# Fitting a minibinder to the strands of a Fusobacterium hemolysin

A protein surface made largely of β-strands poses a chemical problem: its backbone and polar side chains already hydrogen bond with water, so a binder has to replace those bonds while covering the greasy patches between them. Our target is a Fusobacterium hemolysin, possibly just one domain of it, and our binder has 80 residues. Every structure and outcome here is computed, and none comes from a binding measurement.

Target sequence: MEKIQSNEDMVINSKDIKNNKEFIAKNINIETGKLENTDKLIATNDMVVNSGILKNSSLVQALKMTLIGDTITNNGNVLGVNDISIKNKNLKNDGSLVNNGRIQAKNILELNIKDIENNNIIFSKDSNINSQSLKIK

Starting binder: MKKLIIKRKGNKLKAEIELEDGKTFTLYLSAEENEEEDDFYIVSSHLEDVDFENEEQIKATQEIQKSFLEELKKEKEKNQ

Modelled complex:
């Protein structure tokens, strides 16, 4: 099965999730210990992901996106049609974001996480960053 | 690329940039010092005339952010 699509909300609670196919839903809410995305994870409206470890190597997209994690690594595309919020539950006091791909929000990008390393593109019309370290290569 | 007009006051910067096709955009940056790490980071940015399909604009924005942080750190080292 190459595509999973729903016009309804999707709520997933699992220990580990690997998405290796095209997954589309209206609103997505994921709570997991580890999320590894190697294909398309798309919310046509809201996406909330709460994961200890979050790795993206392809596409994560939503109208409005909130990614909560301890270790967040992007090697692909994280696209907010409007907004992206990436944070740790302890905000600037913990967590790391490493971006080797593209993180792009057309309206507002909010980053609330201790350590940020940008090795490629982080771009938005407006951004607000609350961290302790921001490295731009 | 481009003509560059930069106005800086403390930890805030306004940059007016002209791209190769003659179009312009404006970037506003604000930075803060992390005194524990002896370093600076961008706390906010805002773009006027943003074009998400313009890779020259995207690259220029990030280069200005990087250069701004480097200048703030360099100034602090001189004033120790």

Each round makes one substitution in the best design so far, initially the starting binder, and is judged against it.

## The loop and the helix

Q: Binder Phe52, in a loop, rests against target Gln104, Ala105, Lys106, Phe123, Ser124 and Lys125. Is F52W an upgrade or a downgrade?

A: A large predicted downgrade. Tryptophan keeps those neighbors and adds a hydrogen bond from its backbone to Gln104. The contacts don't explain the loss, though the larger ring may fit awkwardly.

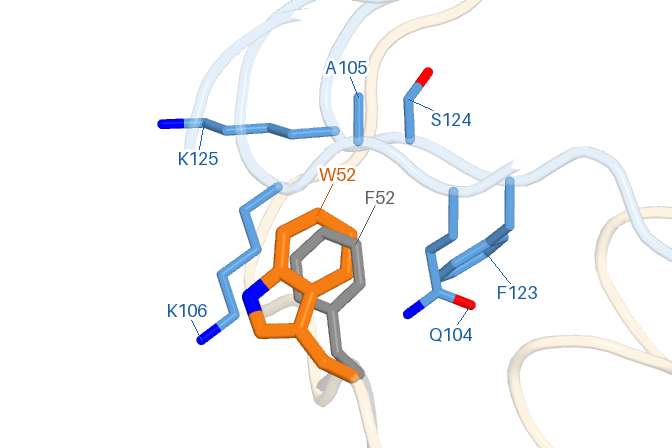
F52W beside target Gln104, Lys106 and Phe123, with the old side chain gray, the new one orange and target residues blue. Throughout, dashed lines are the polar contacts of just the one model drawn; some don't hold up in repeat predictions, and the text doesn't count them.

Q: Binder Gln62, in helix 1, hydrogen bonds to the backbone of target Asn120 and Ile122. Does Q62N improve recognition?

A: No, predicted recognition is unaffected. The shorter asparagine only grazes target Asn118 and Asn120, so the original bonds seem dispensable here. We keep glutamine.

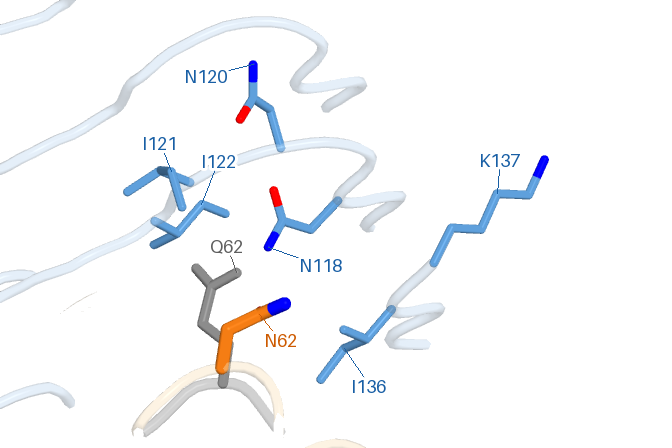
Q62N near target Asn118, Asn120 and Ile122.

Q: Binder Phe52 spans target Gln104 to Lys106 and Phe123 to Lys125. Is binding enhanced by F52V?

A: No, predicted binding is diminished. Valine's backbone bonds to Gln104, but it packs against only Lys106, Phe123 and Lys125, and binder Tyr41, Ile42 and Val50 also lose contacts. It is probably too small for the space.

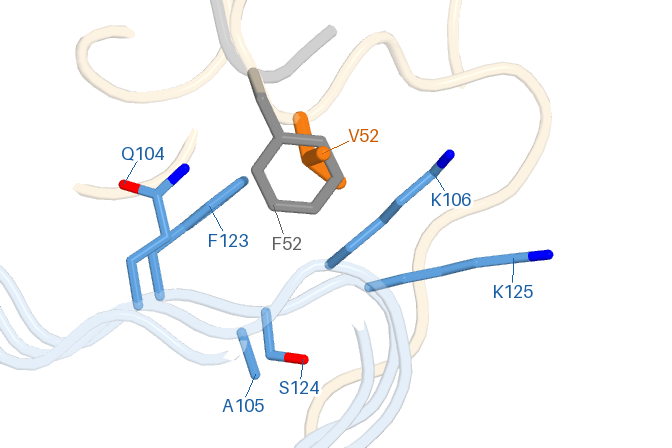
F52V with target Gln104, Lys106, Phe123 and Lys125.

## Strand 4 and helix 1

Q: Binder Ile42, on strand 4, leans on target Leu134. What's the verdict on I42F?

A: Indifferent: no real predicted change, so isoleucine stays. The ring lies against target Asn130, while binder Leu69 takes over Leu134. Binder Ser44 gains a hydrogen bond to target Asn128, and binder Asn34 loses its bond to target Gln132. These trades may cancel.

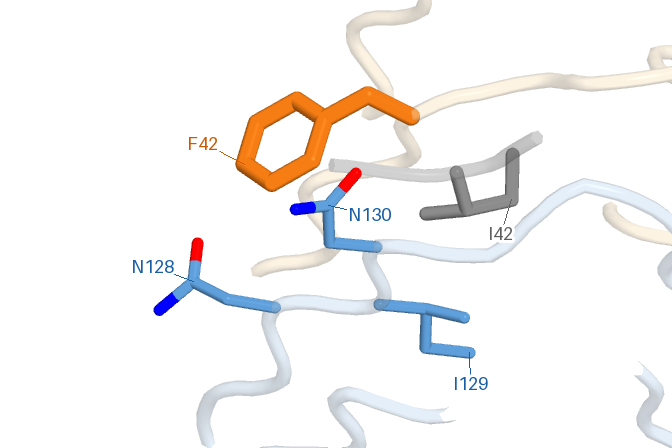
I42F near target Asn128, Ile129 and Asn130, with the old binder laid onto the new pose.

Q: Binder Ile58, in helix 1, sits against target Ile121 and Phe123. Should we worry about I58P?

A: No, it is predicted to enhance binding, and it becomes the best design so far. Proline keeps both partners; binder Leu47 gains packing against target Lys125, while binder Thr61 leaves Phe123. Proline often disrupts helices, but near the start of one its compact, rigid ring may help set the shape.

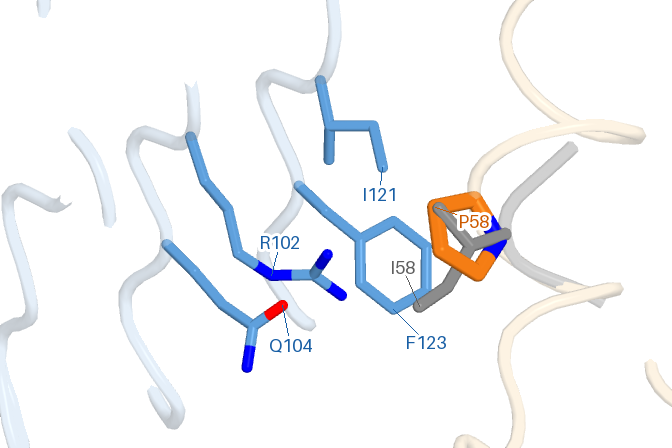
I58P beside target Ile121 and Phe123.

Q: Binder Pro58 now covers target Ile121 and Phe123. What consequence does P58M have?

A: Predicted binding becomes much weaker, and no reliable bound arrangement emerges. Methionine is longer and floppier than proline or isoleucine, so this spot may need compactness as well as hydrophobicity.

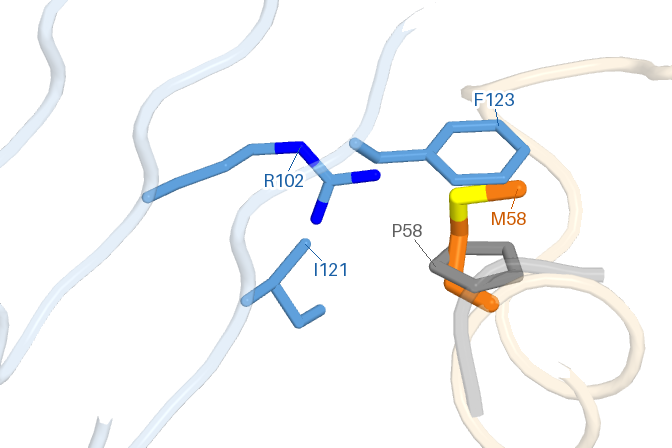
P58M laid onto the earlier design's pose, near target Arg102, Ile121 and Phe123.

Q: Binder Ser45, on strand 4, pairs its backbone with that of target Ser127. Is S45Y an upgrade or a downgrade?

A: A predicted downgrade. Tyrosine preserves the pairing, packs against Ser127 and hydrogen bonds to target Ser124 and its backbone. The added contacts don't account for the decline; perhaps the ring crowds the paired strands.

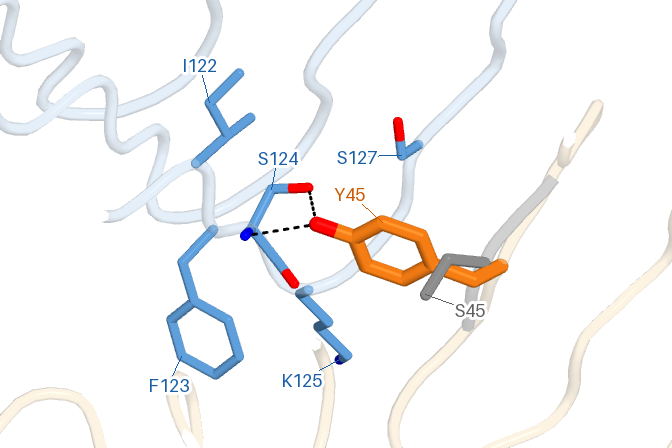
S45Y with target Ser124 and Ser127.

Q: Binder Gln65, in helix 1, just brushes target Ile136. Does Q65M improve recognition?

A: No, modelled recognition stays about the same, and glutamine remains. Methionine settles against Ile136, and binder Ser45 gains a hydrogen bond to target Ser127. Binder Lys66 already covers Ile136, which may leave little to gain.

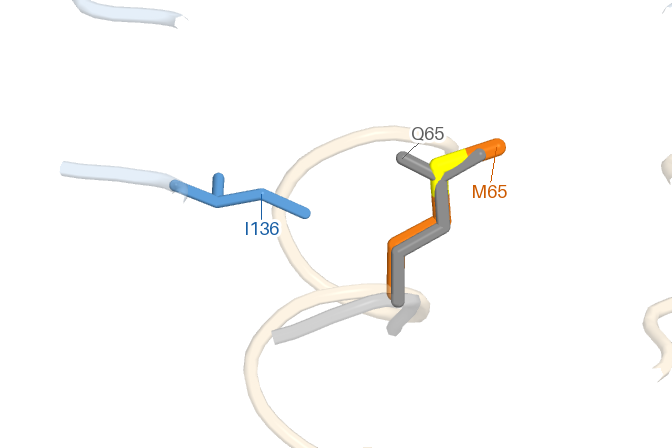
Q65M beside target Ile136.

Q: Binder Gln62 now hydrogen bonds to target Asn118 and the backbone of Asn120 and Ile122, and touches Ile121. Is binding enhanced by Q62F?

A: No, predicted binding is greatly diminished, with no dependable placement on the target. Since asparagine was tolerated with little contact, the trouble may be a bulky nonpolar ring among polar groups, more than the missing bonds.

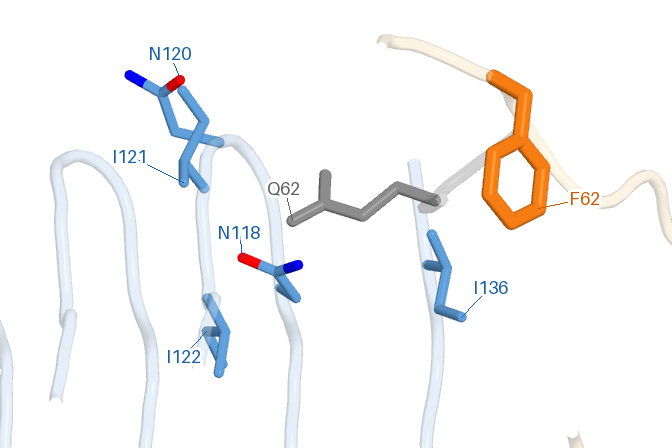
Q62F laid onto the earlier design's pose, near target Asn118, Asn120, Ile121 and Ile122.

## Around the target's Gln132 and Ile136

Q: Binder Tyr41, on strand 4, lies against target Ser131 and hydrogen bonds to its backbone. What's the verdict on Y41T?

A: Favorable: stronger predicted binding, so Thr41 joins Pro58 in the best design so far. Threonine packs against target Ser133 and Leu134, and binder Asn34 gains packing against target Gln132. Binder Gln62 gives up its bond to target Ile122 and meets Ile136. A small, strand-friendly side chain may let this end sit more snugly.

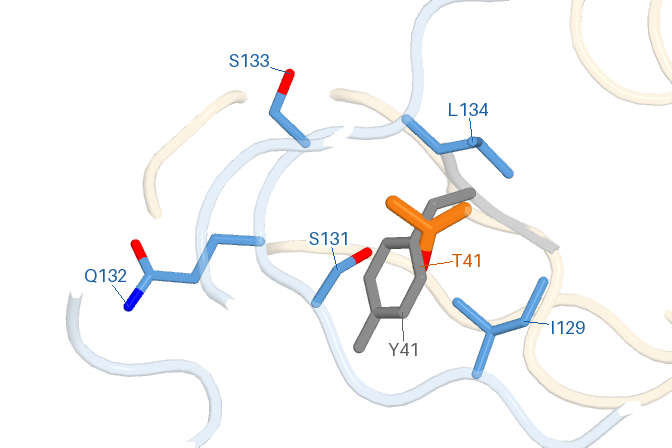
Y41T with target Ser131, Ser133 and Leu134.

Q: Binder Glu37, in a loop, makes only glancing contact with target Gln132. Should we worry about E37N?

A: No, it is predicted to leave binding alone, and we keep glutamate. Asparagine hydrogen bonds to the Gln132 backbone, but an exposed bond may be worth little more than the water it replaces.

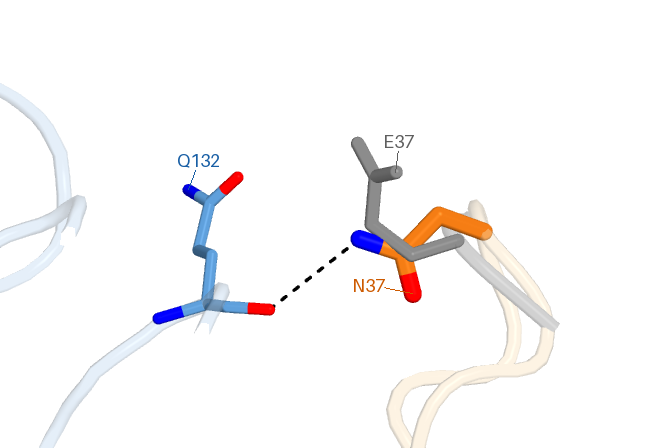
E37N beside target Gln132.

Q: Binder Gln62 now hydrogen bonds to target Asn118 and the backbone of Asn120 and Lys137, and rests on Ile136. What consequence does Q62V have?

A: Predicted binding becomes far weaker, with no convincing pose. Valine is small, so bulk can't be the whole story here. Like phenylalanine, it lacks the polar amide of glutamine and asparagine, and its branched shape may also strain the helix.

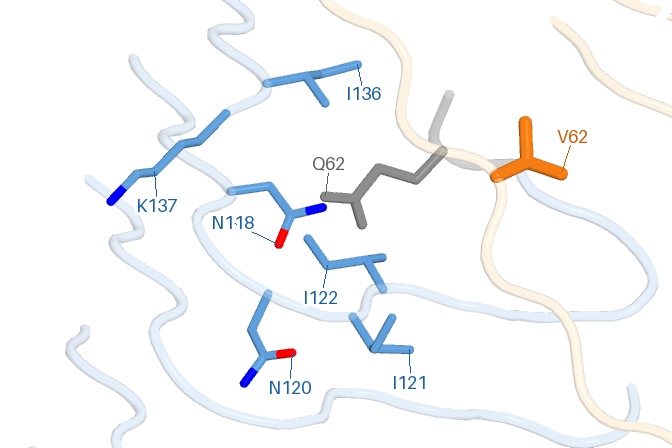
Q62V laid onto the earlier design's pose, near target Asn118, Asn120, Ile136 and Lys137.

## From the target's Asp126 to Arg102

Q: Binder His46, on strand 4, both packs against and hydrogen bonds to target Asp126. Is H46W an upgrade or a downgrade?

A: A predicted downgrade. Tryptophan keeps the packing but loses the bond, although binder Phe52 gains contact with target Lys125. The carboxylate probably prefers a well-placed polar partner to a broad ring.

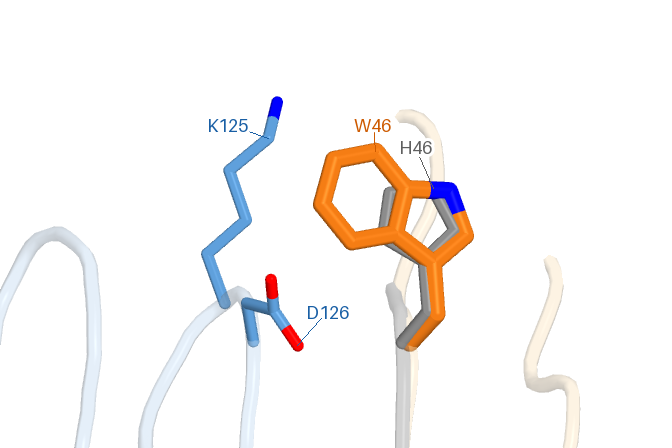
H46W with target Lys125 and Asp126.

Q: Binder Phe52 currently contacts target Gln104, Ala105, Lys106, Phe123 and Ser124. Does F52Y improve recognition?

A: No, predicted recognition worsens. Tyrosine hydrogen bonds to the Lys106 backbone but packs against only Lys106 and Phe123, and binder Lys66 loses target Ile136. Together with tryptophan and valine, this suggests a space closely matched to phenylalanine.

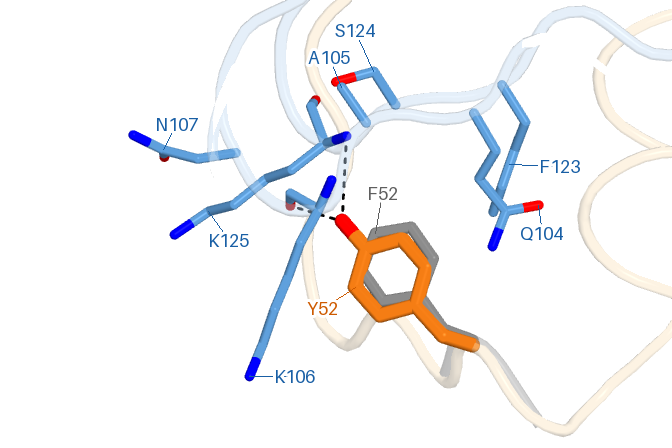
F52Y with target Gln104, Lys106 and Phe123.

Q: Binder Leu47, on strand 4, lies against target Phe123 and Lys125 and pairs with the Lys125 backbone. Is binding enhanced by L47G?

A: No, predicted binding is essentially unaltered, and leucine stays. Glycine loses the packing, and binder Asn34 stops packing against target Gln132. The backbone bond survives, suggesting it matters more here than the side chain.

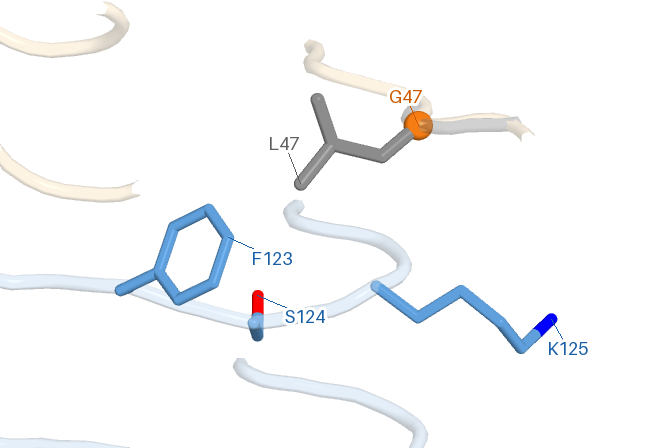
L47G near target Phe123, Ser124 and Lys125.

Q: Binder Glu55, in helix 1, forms a salt bridge with target Arg102. What's the verdict on E55R?

A: Unfavorable: much weaker predicted binding. The new arginine finds no steady partner and the binder shifts. Binder Gln62 loses its bond to target Asn120, and both it and Lys66 leave target Ile136. Turning a charge attraction into repulsion is the likely cause.

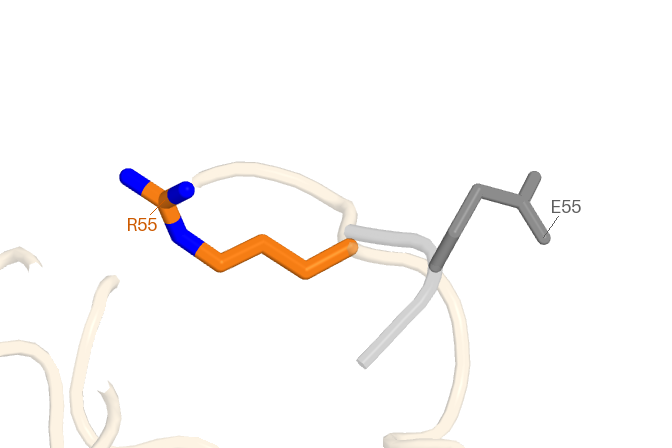
E55R with the old binder laid onto the new pose, where no target residue is close enough to be drawn.

## What this target wants

The best design overall is I58P/Y41T, with a confidently modelled interface and far better predicted binding than the start.

Final binder: MKKLIIKRKGNKLKAEIELEDGKTFTLYLSAEENEEEDDFTIVSSHLEDVDFENEEQPKATQEIQKSFLEELKKEKEKNQ

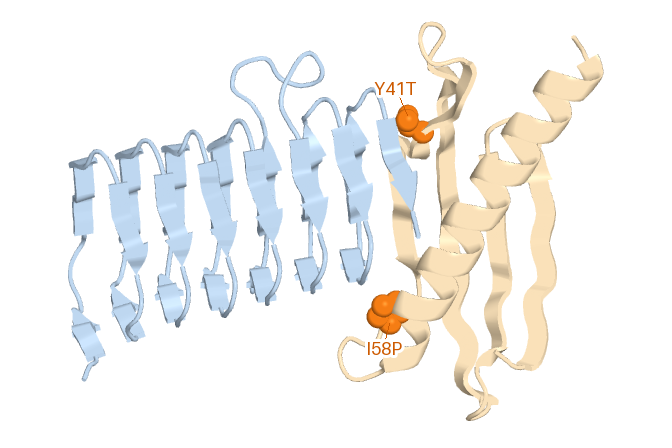
The final complex, with the target pale blue, the binder pale orange and the side chains that differ from the start as orange spheres.

The predicted interface rests on backbone pairing of binder Val43, Ser45 and Leu47 with target Ile129, Ser127 and Lys125. Along that binder strand, the predictions favor small side chains, threonine at 41 and serine at 45, plus histidine at 46 facing target Asp126.

Around target Phe123, they favor phenylalanine at binder position 52 and a compact proline at 58. The helix also appears to want a negative charge at 55, opposite target Arg102, and a polar amide at 62. Binder positions 37, 42, 47 and 65 tolerate the one substitution tried at each.

The predictions argue against resizing Phe52, reversing the charge at 55, putting methionine at 58 or nonpolar residues at 62, and adding large rings at 45 or 46. Extra hydrogen bonds alone are no guarantee of better predicted binding; fit and chemical match seem to count for more.